# Remodelling an antibody Fv against the RQC P-site tRNA stabilizing factor

The surface this antibody covers combines a helix face, nonpolar strand residues and charged loops. It belongs to the RQC P-site tRNA stabilizing factor from Acidithiobacillaceae, and the sequence used may be one domain of that protein. All structures and binding changes described here are computational predictions rather than experimental observations.

Target: MRLDLFLKMSRLIKRRSLAKEICDAGCVHINGRVAKAGAEVKAADVLTIDIRERLIRARILRLPQRVEGPEGVVEMLSEVPE

Starting Fv: VH: QVQLQESGPGLVKPSETLSLTCTVSGGSISSSKDIWGWIRQPPGKGLEWIGSILYTGRTYYNPSLKSRVTISVDTSKNQFSLKMNSMTAADTAVYYCARGESLDSDDIFPWGPPPFAYWGQGTLVTVSS VL: QSALTQPPSVSGAPGQRVAISCTGSSADIGESQPVHWYQQLPRTAPKLLIYGSNKRPSGVPDRFSGSQSGTSASLVITGLQPEDEADYFCQSHDLSIRLRVFGTGTKVTVL

Modelled complex:
């Protein structure tokens, strides 16, 4: 599943166009590596989203088949110090 | 109710370092949904964001000020602080600390910088030549 | 770079409608950069008035409303009251340079 679509389908980011913009700005990492909107995601991947004076870390539990979540789709992780 | 109070010297000599502390009461600084900010306002002029900090120590700075600004947090004291090096007369302003808070309950990641919902009273810092 | 553009002042009689514009580039105001508004009474700290372009925090009267279209945002005060005499600042965020950007400020005078 594309990263921008996953962010929308999991309700982490409300709109797909916004998800694409955030990815193109370099604000999203998959397993510690910066990712573009078209990057593929899978279960067990760790996402880091750092924009707008906010930071989210989340592990993907499953790929949603409809717009649903984030509960049950991702596991929220503690922020890494520093 | 959450309250913020700035403390520090009101007078700084040119080229010296400003050091301010914001004390948070009526609530915890250790909140994953909150951002803690410093904003200044020269007398009779507009607002300028200096920078912000998460309780974990992650910082965000105004690019025009970044080279001389350090923001830090001390969660054990429920405080965060501003250091600004190389002060000049142009840095004379009221300095505010503020709490940025997510007000949308349904979105995990509301799109927009968190509004500054709580402000300290502000402290005037004068740089005397 | 600065600042979002606002008129320096607007005025109205009690009961009238006033509007304050806030204009920036597409990097400052757009679909992904909603606008916040702050009211600053004389010699006081700013107070949050509108967030997310059009939402009121608890305790803000419904005579205050906000909207956003294109690279412009607007704050409207209907039923203007003497206590609304204050400075008003818009604020947005430039995603590309991670800058919070405040407007130049508007003084509202009640006649």
């Amino acid at each position: 599943m594309r990263l921008d679509l996953f962010l929308k389908m999991s309700r982490l980011i409300k709109r797909r166009s916004l998800a694409k913009e955030i990815c193109d700005a370099g604000c999203v990492h998959i397993n510690g590596r910066v990712a573009k909107a078209g990057a593929e995601v899978k279960a067990a991947d760790v996402l880091t989203i750092d924009i707008r004076e906010r930071l989210i870390r989340a592990r993907i539990l499953r790929l949603p088949q409809r717009v649903e979540g984030p509960e049950g789709v991702v596991e929220m992780l503690s922020e890494v110090p520093e | 109710q959450v309250q913020l109070q700035e403390s520090g010297p009101g007078l700084v000599k040119p080229s010296e370092t400003l050091s301010l502390t914001c004390t948070v009461s009526g609530g915890s600084i250790s909140s994953s949904k909150d951002i803690w900010g410093w904003i200044r306002q020269p007398p009779g002029k507009g607002l300028e964001w200096i920078g912000s900090i998460l309780y974990t120590g992650r910082t965000y700075y105004n690019p025009s000020l970044k080279s001389r600004v350090t923001i830090s947090v001390d969660t054990s004291k429920n405080q965060f602080s501003l250091k600004m090096n190389s002060m000049t007369a142009a840095d004379t302003a009221v300095y505010y600390c503020a709490r940025g808070e997510s007000l949308d309950s349904d979105d995990i990641f509301p799109w927009g910088p968190p509004p500054f919902a709580y402000w300290g009273q502000g402290t005037l810092v004068t740089v005397s030549s | 770079q600065s600042a979002l553009t606002q008129p320096p002042s607007v005025s109205g009689a009690p009961g009238q409608r006033v509007a304050i514009s806030c204009t920036g580039s597409s990097a400052d105001i757009g679909e992904s950069q909603p606008v916040h508004w702050y009211q600053q009474l004389p010699r006081t700290a700013p107070k949050l008035l509108i967030y997310g372009s059009n939402k009121r925090p608890s305790g803000v009267p419904d005579r205050f409303s906000g909207s956003q279209s294109g690279t412009s945002a607007s704050l409207v005060i209907t039923g203007l009251q003497p206590e609304d005499e204050a400075d008003y600042f818009c604020q947005s965020h430039d995603l590309s340079i991670r800058l919070r950007v405040f407007g130049t400020g508007t003084k509202v005078t009640v006649l």

Numbering is sequential along each chain, not by an antibody scheme. At the outset, the heavy chain's CDR-H3 lies across target Ile13, Leu18, Ile49, Ile51 and Ile56, while the light chain reaches target Arg15, Glu21 and Arg52. Both chains meet at target Glu53. Each round is compared with the working design, the best so far.

## Round 1

Heavy-chain p.Phe109Gln + p.Pro113Asn with light-chain p.Glu31Gln is predicted to be neutral, and the working design stands. In CDR-H3, Phe109 lies against target Ile49, Ile51 and Ile56, whereas polar Gln109 meets Lys14. Asn113 settles against target Arg52, and uncharged Gln31 in CDR-L1 gives up the salt bridge to target Arg15. The pose shifts and heavy-chain Tyr60 finds the backbone of target Arg54, which may offset the losses.

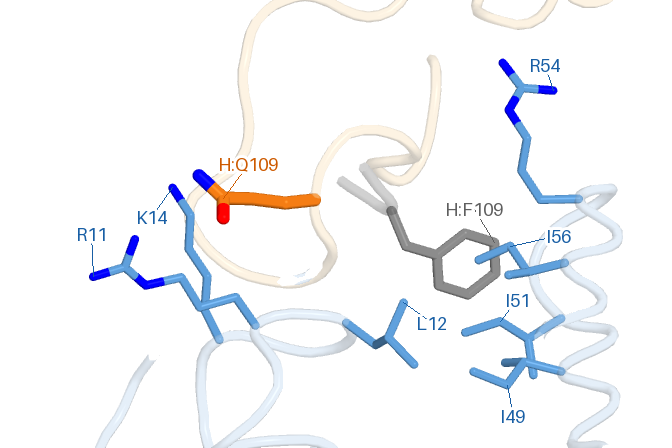
Heavy-chain p.Phe109Gln near target Lys14, Ile49, Ile51 and Ile56, with the old side chain gray, the new one orange and target residues blue. The close-ups each come from a single predicted structure, whose polar contacts are dashed; the description keeps to bonds found in a majority of the models.

## Round 2

Heavy-chain p.Tyr60Trp + p.Trp111Leu with light-chain p.Arg100Tyr comes out behind in the prediction and is dropped. The model cannot place this variant reliably, so only the original contacts offer clues. Tyr60 in CDR-H2 hydrogen-bonds to target Asp50, Trp111 covers target Ile13 and Leu18, and Arg100 in CDR-L3 forms a salt bridge with target Glu53. Losing the hydroxyl, the broad ring or the charge could each matter.

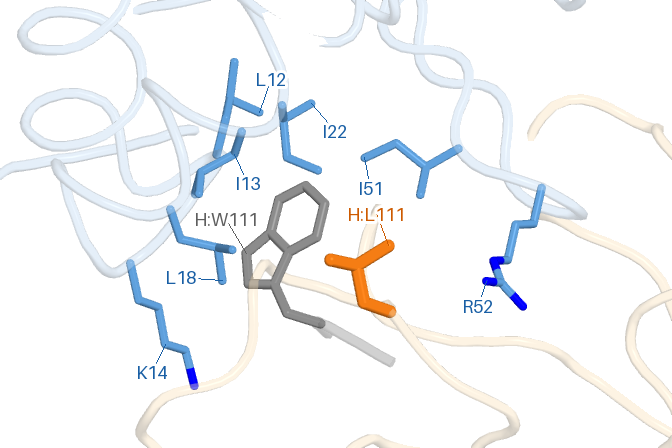
Heavy-chain p.Trp111Leu with target Ile13, Leu18 and Ile51.

## Round 3

Heavy-chain p.Phe109Tyr + p.Gly112Ala with light-chain p.Arg98Phe + p.Arg100His is predicted to be deleterious and is set aside. Again no dependable pose emerges. Gly112 and Arg98 only graze the target beforehand. Likelier culprits are a hydroxyl added where Phe109 meets the target's isoleucines, or a short, mostly neutral histidine replacing the partner of target Glu53.

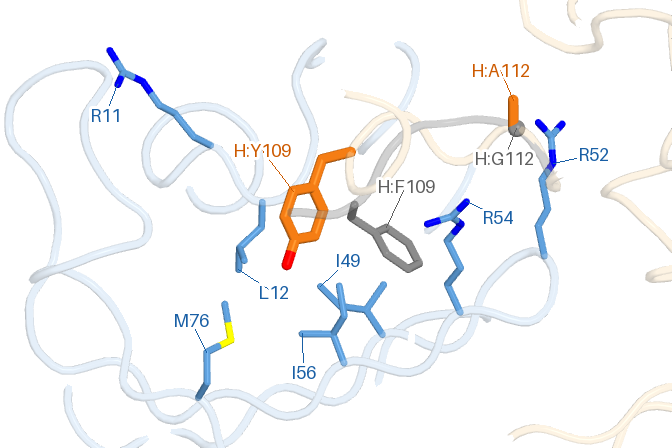
Heavy-chain p.Phe109Tyr + p.Gly112Ala with target Ile49, Arg52, Arg54 and Ile56.

## Round 4

Heavy-chain p.Arg58Gly comes out level in the prediction, leaving the working design unchanged. This CDR-H2 arginine pairs with target Asp50 and rests on Leu55, while glycine makes no lasting contact. The salt bridge appears dispensable here, perhaps because heavy-chain Tyr60 also engages that aspartate.

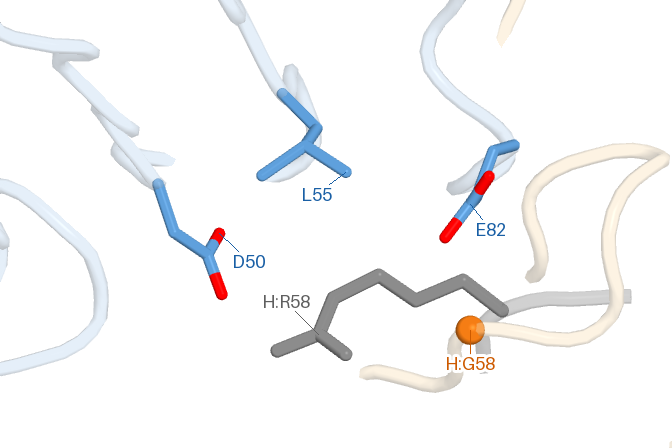
Heavy-chain p.Arg58Gly with target Asp50 and Leu55.

## Round 5

Heavy-chain p.Arg58Lys + p.Pro113Ala with light-chain p.His93Tyr + p.Arg100Leu falls behind in the prediction and is not kept. Its placement is too uncertain to read new contacts. Lys58 conserves a charge and Pro113 has little contact to lose, so suspicion rests on CDR-L3. There, bulkier tyrosine replaces a histidine lying against target Arg52, and leucine cannot pair with target Glu53.

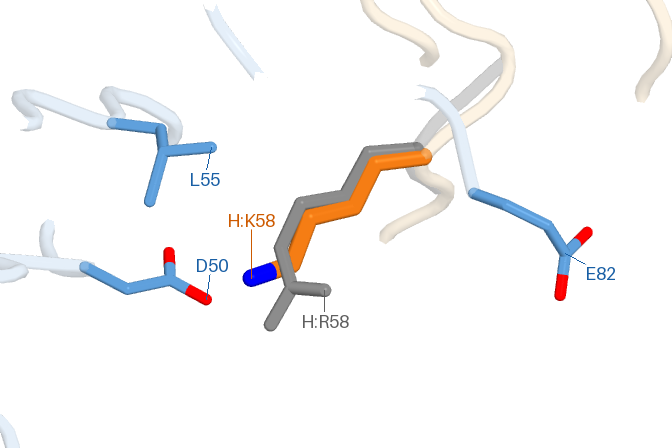
Heavy-chain p.Arg58Lys, laid onto the earlier pose, with target Asp50 and Leu55.

## Round 6

Light-chain p.Ser32Thr comes out ahead in the prediction and becomes the working design. Both residues touch target Leu18, hydrogen-bond to Glu21 and use their backbone to bond with Arg52. The contacts therefore do not explain the gain, though an extra methyl group may suit the partly nonpolar helix face.

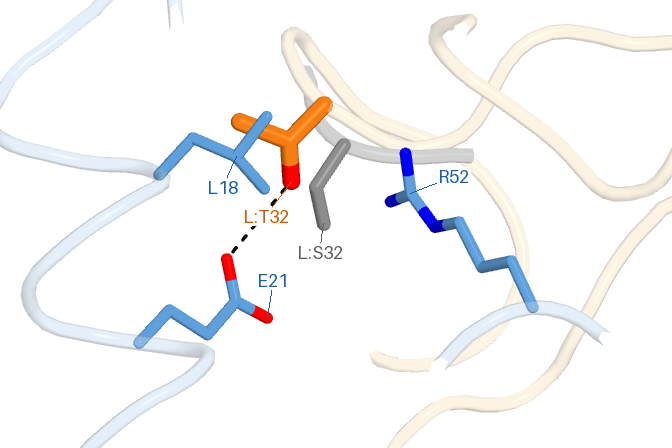
Light-chain p.Ser32Thr with target Leu18, Glu21 and Arg52.

## Round 7

Heavy-chain p.Phe109Leu is predicted to be deleterious, so phenylalanine stays. Leucine keeps target Ile49, Ile51 and Ile56 and adds Ile13, while heavy-chain Thr56 and Arg58 pick up target Glu82. However, light-chain Thr32 loses its backbone hydrogen bond to target Arg52. That loss, or a poorer fit of the smaller side chain, may outweigh the additions.

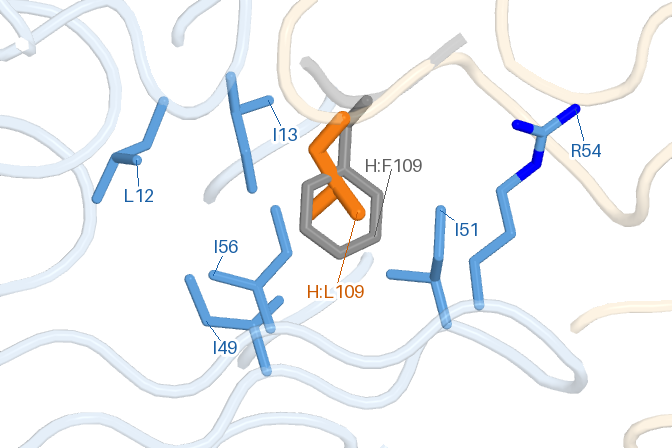
Heavy-chain p.Phe109Leu with target Ile13, Ile49, Ile51 and Ile56.

## Round 8

Heavy-chain p.Pro113Leu + p.Pro115Thr with light-chain p.Ile97Met is predicted to be beneficial, and all three swaps carry forward. Leu113 lies against target Arg52, as the proline does by this stage, and neither other position holds a steady contact before or after.

The gains appear nearby: heavy-chain Trp111 reaches target Arg54, light-chain Thr32 meets Ile22, and light-chain His93 hydrogen-bonds to Glu53. Removing prolines may let CDR-H3 settle differently, but no swap is isolated.

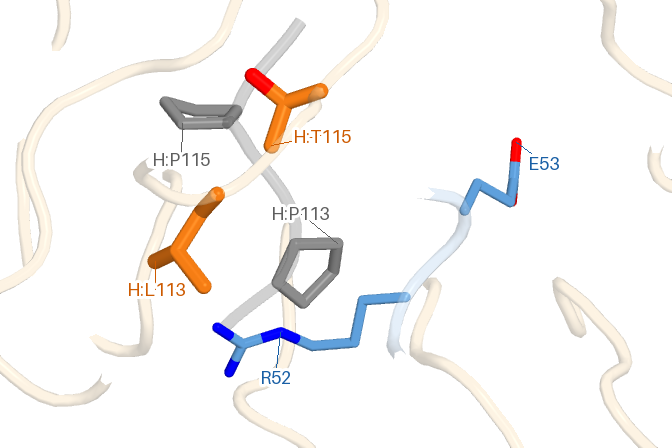
Heavy-chain p.Pro113Leu + p.Pro115Thr with target Arg52 and Glu53.

## Round 9

Heavy-chain p.Leu54Asn + p.Ile108Leu with light-chain p.Thr32Leu + p.Leu95Gly comes out ahead in the prediction and is adopted. In CDR-H2, Asn54 hydrogen-bonds to the backbone of target Glu53, which leucine only brushes. Neighbouring heavy-chain Tyr55 now engages target Arg54 and Leu55.

Leu32 gives up the hydrogen bond to target Glu21 but lies along Leu18, Glu21 and Ile22, keeping the backbone bond to Arg52. Gly95 loses contact with target Ile51, and Leu108 has no steady partner. An amide beside exposed backbone and a leucine on the helix both make chemical sense, although credit belongs to the set.

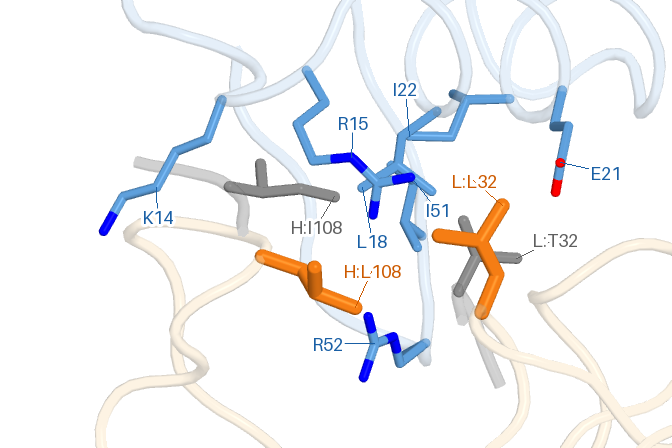
Light-chain p.Thr32Leu and heavy-chain p.Ile108Leu with target Leu18, Glu21, Ile22 and Arg52.

## Round 10

Heavy-chain p.Ile35Ala + p.Asn54Ser + p.Tyr60Asp with light-chain p.Arg98Phe comes out far behind in the prediction and is discarded. Ala35 still touches target Glu53, but Ser54 loses the bond to its backbone. Asp60 trades the hydrogen bond to target Asp50 for a salt bridge with Arg52, bringing negative charge close to Glu53.

Phe98 meets target Cys27 and Ile51, where arginine bonds to the backbone of Ala25 and Gly26. The pose shifts, and heavy-chain Ser52 also releases target Glu53. Disruption around that glutamate plausibly drives the decline.

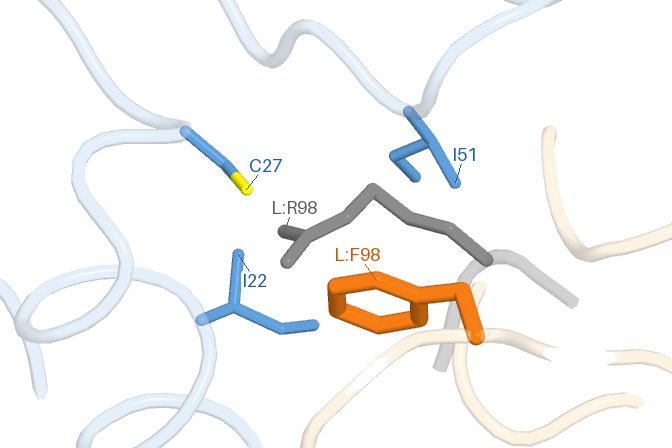
Light-chain p.Arg98Phe, with the old binder laid onto the new pose, beside target Ile22, Cys27 and Ile51.

## Round 11

For heavy-chain p.Leu113Phe the prediction is neutral, and leucine is retained. The ring makes less contact with target Arg52, while heavy-chain Pro114 and light-chain Pro34 move against that arginine, possibly compensating.

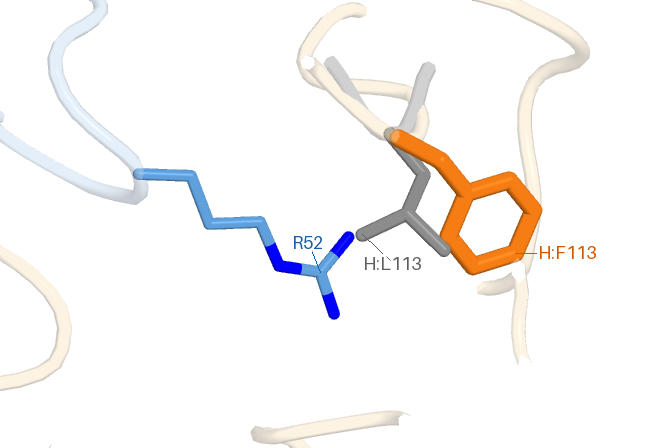
Heavy-chain p.Leu113Phe with target Arg52.

## Round 12

Heavy-chain p.Ser52Lys + p.Phe109Gly with light-chain p.Arg100Ala is predicted to be strongly deleterious and is dropped. Lys52 replaces serine's hydrogen bond to target Glu53 with a salt bridge, while Ala100 loses its own and bonds only through backbone. Phe109, by now just grazing target Lys14, gives way to a glycine without steady contact.

Heavy-chain Asn54 and Tyr55 also lose their bonds to the backbone of target Glu53 and Leu55. Supplying positive charge from another position apparently cannot make up for the combined losses.

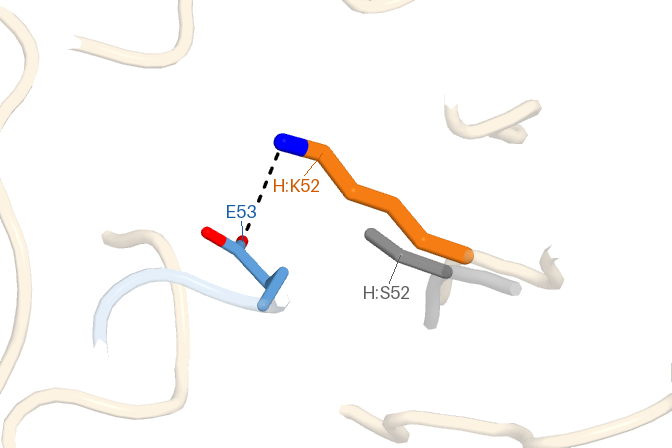
Heavy-chain p.Ser52Lys with target Glu53.

## Round 13

Heavy-chain p.Asp34Asn + p.Phe109Leu with light-chain p.Gln33Arg moves ahead in the prediction, giving a new working design. Leu109 rests on target Ile51 and Arg52, where phenylalanine only skims Lys14. Neither other position has steady contact before or after, but heavy-chain Lys33 and Tyr55 both gain target Glu79.

Removing the negative charge beside Lys33 may free it for that salt bridge. The leucine swap that loses alone in round 7 now sits in a changed interface, so it may either suit its new surroundings or be carried by its companions.

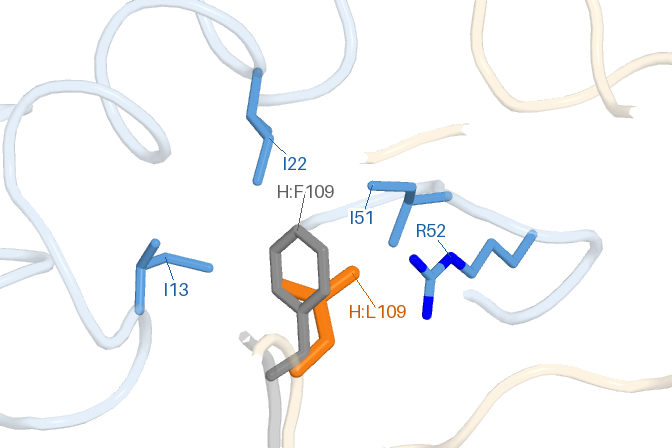
Heavy-chain p.Phe109Leu with target Ile13, Ile22, Ile51 and Arg52.

## Round 14

Heavy-chain p.Arg58Val comes out behind in the prediction, and arginine remains. Valine abandons target Asp50 and Leu55 and touches Pro81. Since glycine is tolerated in round 4, the lost salt bridge is an incomplete explanation. A branched side chain may fit this loop poorly, or the remodelled interface may depend more on arginine.

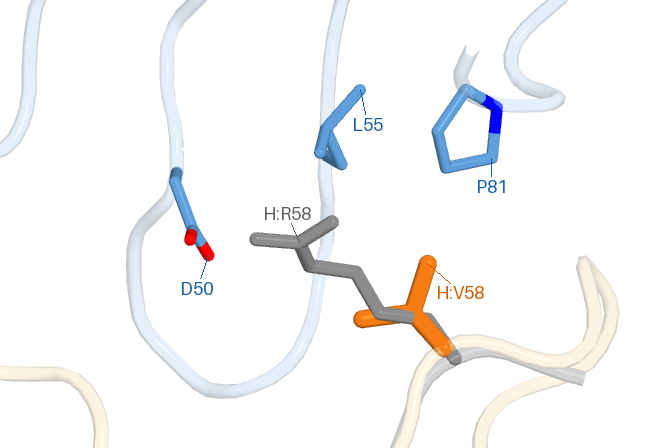
Heavy-chain p.Arg58Val with target Asp50, Leu55 and Pro81.

## Round 15

Heavy-chain p.Ser52Ala + p.Tyr55Lys + p.Leu113Arg is predicted to be deleterious and is not adopted. Ala52 cannot hydrogen-bond to target Glu53, and Lys55 loses tyrosine's packing and hydrogen bonds with target Arg54 and Glu79. Arg113 still touches target Arg52 but puts like charges together. Each could contribute, and a new salt bridge from light-chain Arg33 to target Glu21 does not rescue the set.

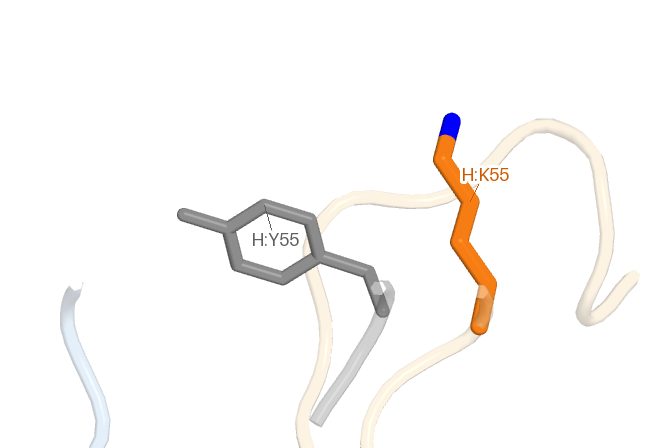
Heavy-chain p.Tyr55Lys, with the old binder laid onto the new pose and no target residue near enough to draw.

## Round 16

Heavy-chain p.Gly112Lys is predicted to be neutral, so the working design keeps glycine. Lysine loses the backbone hydrogen bond to target Arg52, as does light-chain Leu32. Meanwhile, heavy-chain Asp107 gains a salt bridge with target Lys14, and heavy-chain Tyr60 bonds to the backbone of Arg54. The exchanges seem to balance.

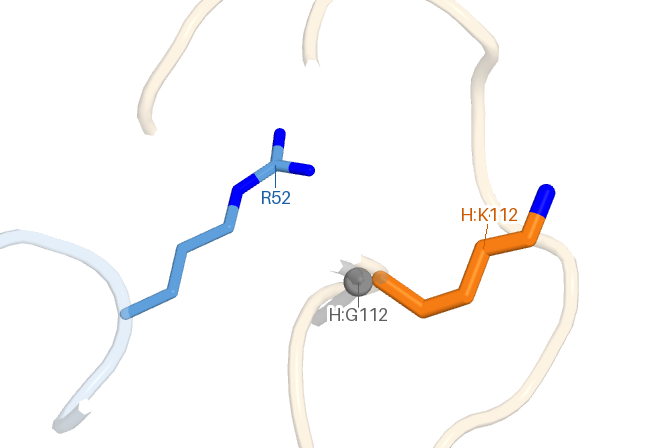
Heavy-chain p.Gly112Lys with target Arg52.

## Round 17

Heavy-chain p.Tyr55Pro + p.Thr56Pro + p.Asp106Thr ends up behind in the prediction and is set aside. Pro55 loses target Arg54 and Glu79, Pro56 keeps Glu79 but loses Val80, and Thr106 gains only a glancing contact with Lys14. Heavy-chain Lys33 also lets go of target Glu79. Losing the tyrosine is a likely cost, and adjacent prolines may strain CDR-H2.

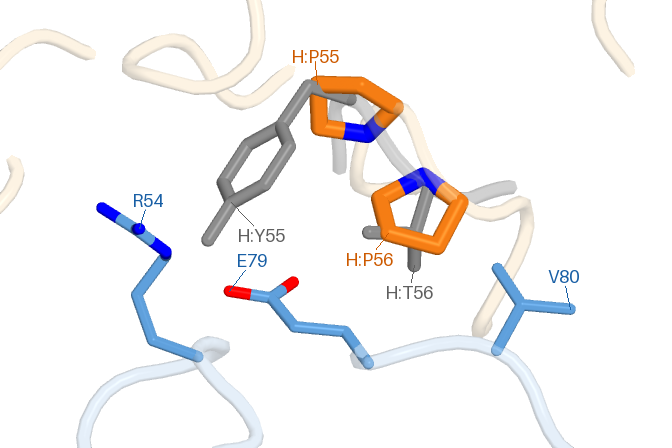
Heavy-chain p.Tyr55Pro + p.Thr56Pro with target Arg54, Glu79 and Val80.

## Round 18

Heavy-chain p.Arg58Tyr + p.Asp106Tyr with light-chain p.Pro34Ala comes out behind in the prediction and is not kept. Tyr58 reduces the salt bridge with target Asp50 to a hydrogen bond, keeps Leu55 and adds Pro81. Tyr106 finds no steady partner, and Ala34 loses a faint contact with target Arg52. The cost may be indirect, since heavy-chain Lys33 releases target Glu79 and Asn54 loses the backbone of target Glu53.

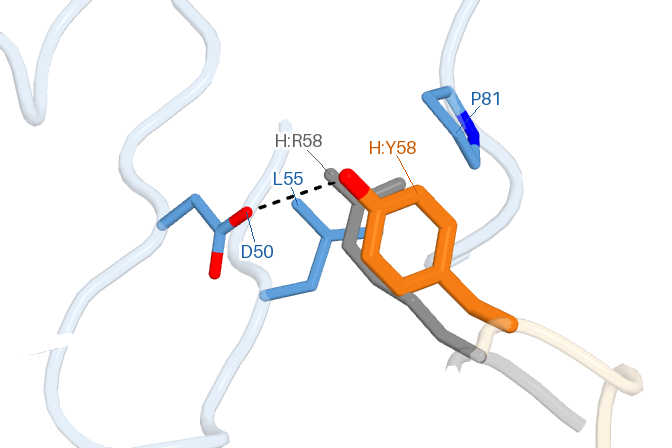
Heavy-chain p.Arg58Tyr with target Asp50, Leu55 and Pro81.

## What this target wants from a binder

The best design is that of round 13, combining the swaps from rounds 6, 8, 9 and 13. It comes out far ahead of the start in the prediction, with a confidently modelled interface.

Final Fv: VH: QVQLQESGPGLVKPSETLSLTCTVSGGSISSSKNIWGWIRQPPGKGLEWIGSINYTGRTYYNPSLKSRVTISVDTSKNQFSLKMNSMTAADTAVYYCARGESLDSDDLLPWGLPTFAYWGQGTLVTVSS VL: QSALTQPPSVSGAPGQRVAISCTGSSADIGELRPVHWYQQLPRTAPKLLIYGSNKRPSGVPDRFSGSQSGTSASLVITGLQPEDEADYFCQSHDGSMRLRVFGTGTKVTVL

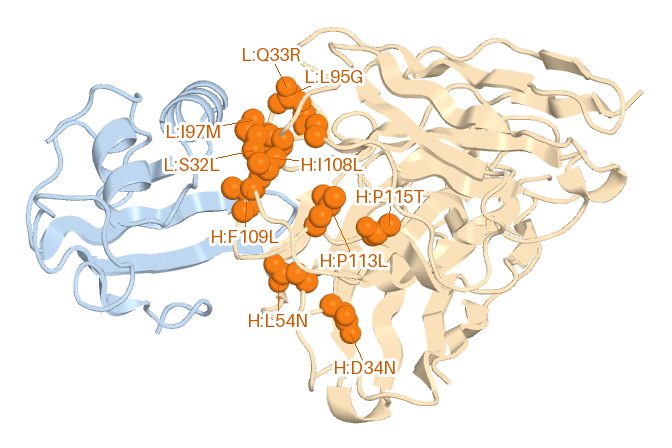
The final complex, with the target pale blue, the binder pale orange and side chains that differ from the start shown as orange spheres.

The predictions favor surrounding target Glu53 with complementary partners: a hydroxyl at heavy-chain Ser52, an amide at heavy-chain Asn54, hydrogen bonding from light-chain His93 and positive charge at light-chain Arg100. Every variant replacing that arginine falls behind, though always alongside other swaps. On either side, heavy-chain tyrosines combine packing with hydrogen bonds, Tyr60 at target Asp50 and Tyr55 at target Arg54 and Glu79.

The nonpolar surface is modelled as suiting hydrophobic side chains. Heavy-chain Trp111 spans target Ile13, Ile49, Ile51 and Ile56, and light-chain Leu32 covers Leu18 and Ile22. Light-chain Met97, without steady contact when introduced, ends up against target Ile22, Ala25, Cys27 and Ile51. Target Arg52 is held by backbone hydrogen bonds and by packing from heavy-chain Leu109 and Leu113, although the preference at 109 may depend on context.

The predictions argue against valine at heavy-chain 58 and, less directly, against removing the CDR-H2 tyrosines or placing like charges beside target Arg52 and Glu53. They favor preserving the network around target Glu53 over gaining an isolated salt bridge at its expense.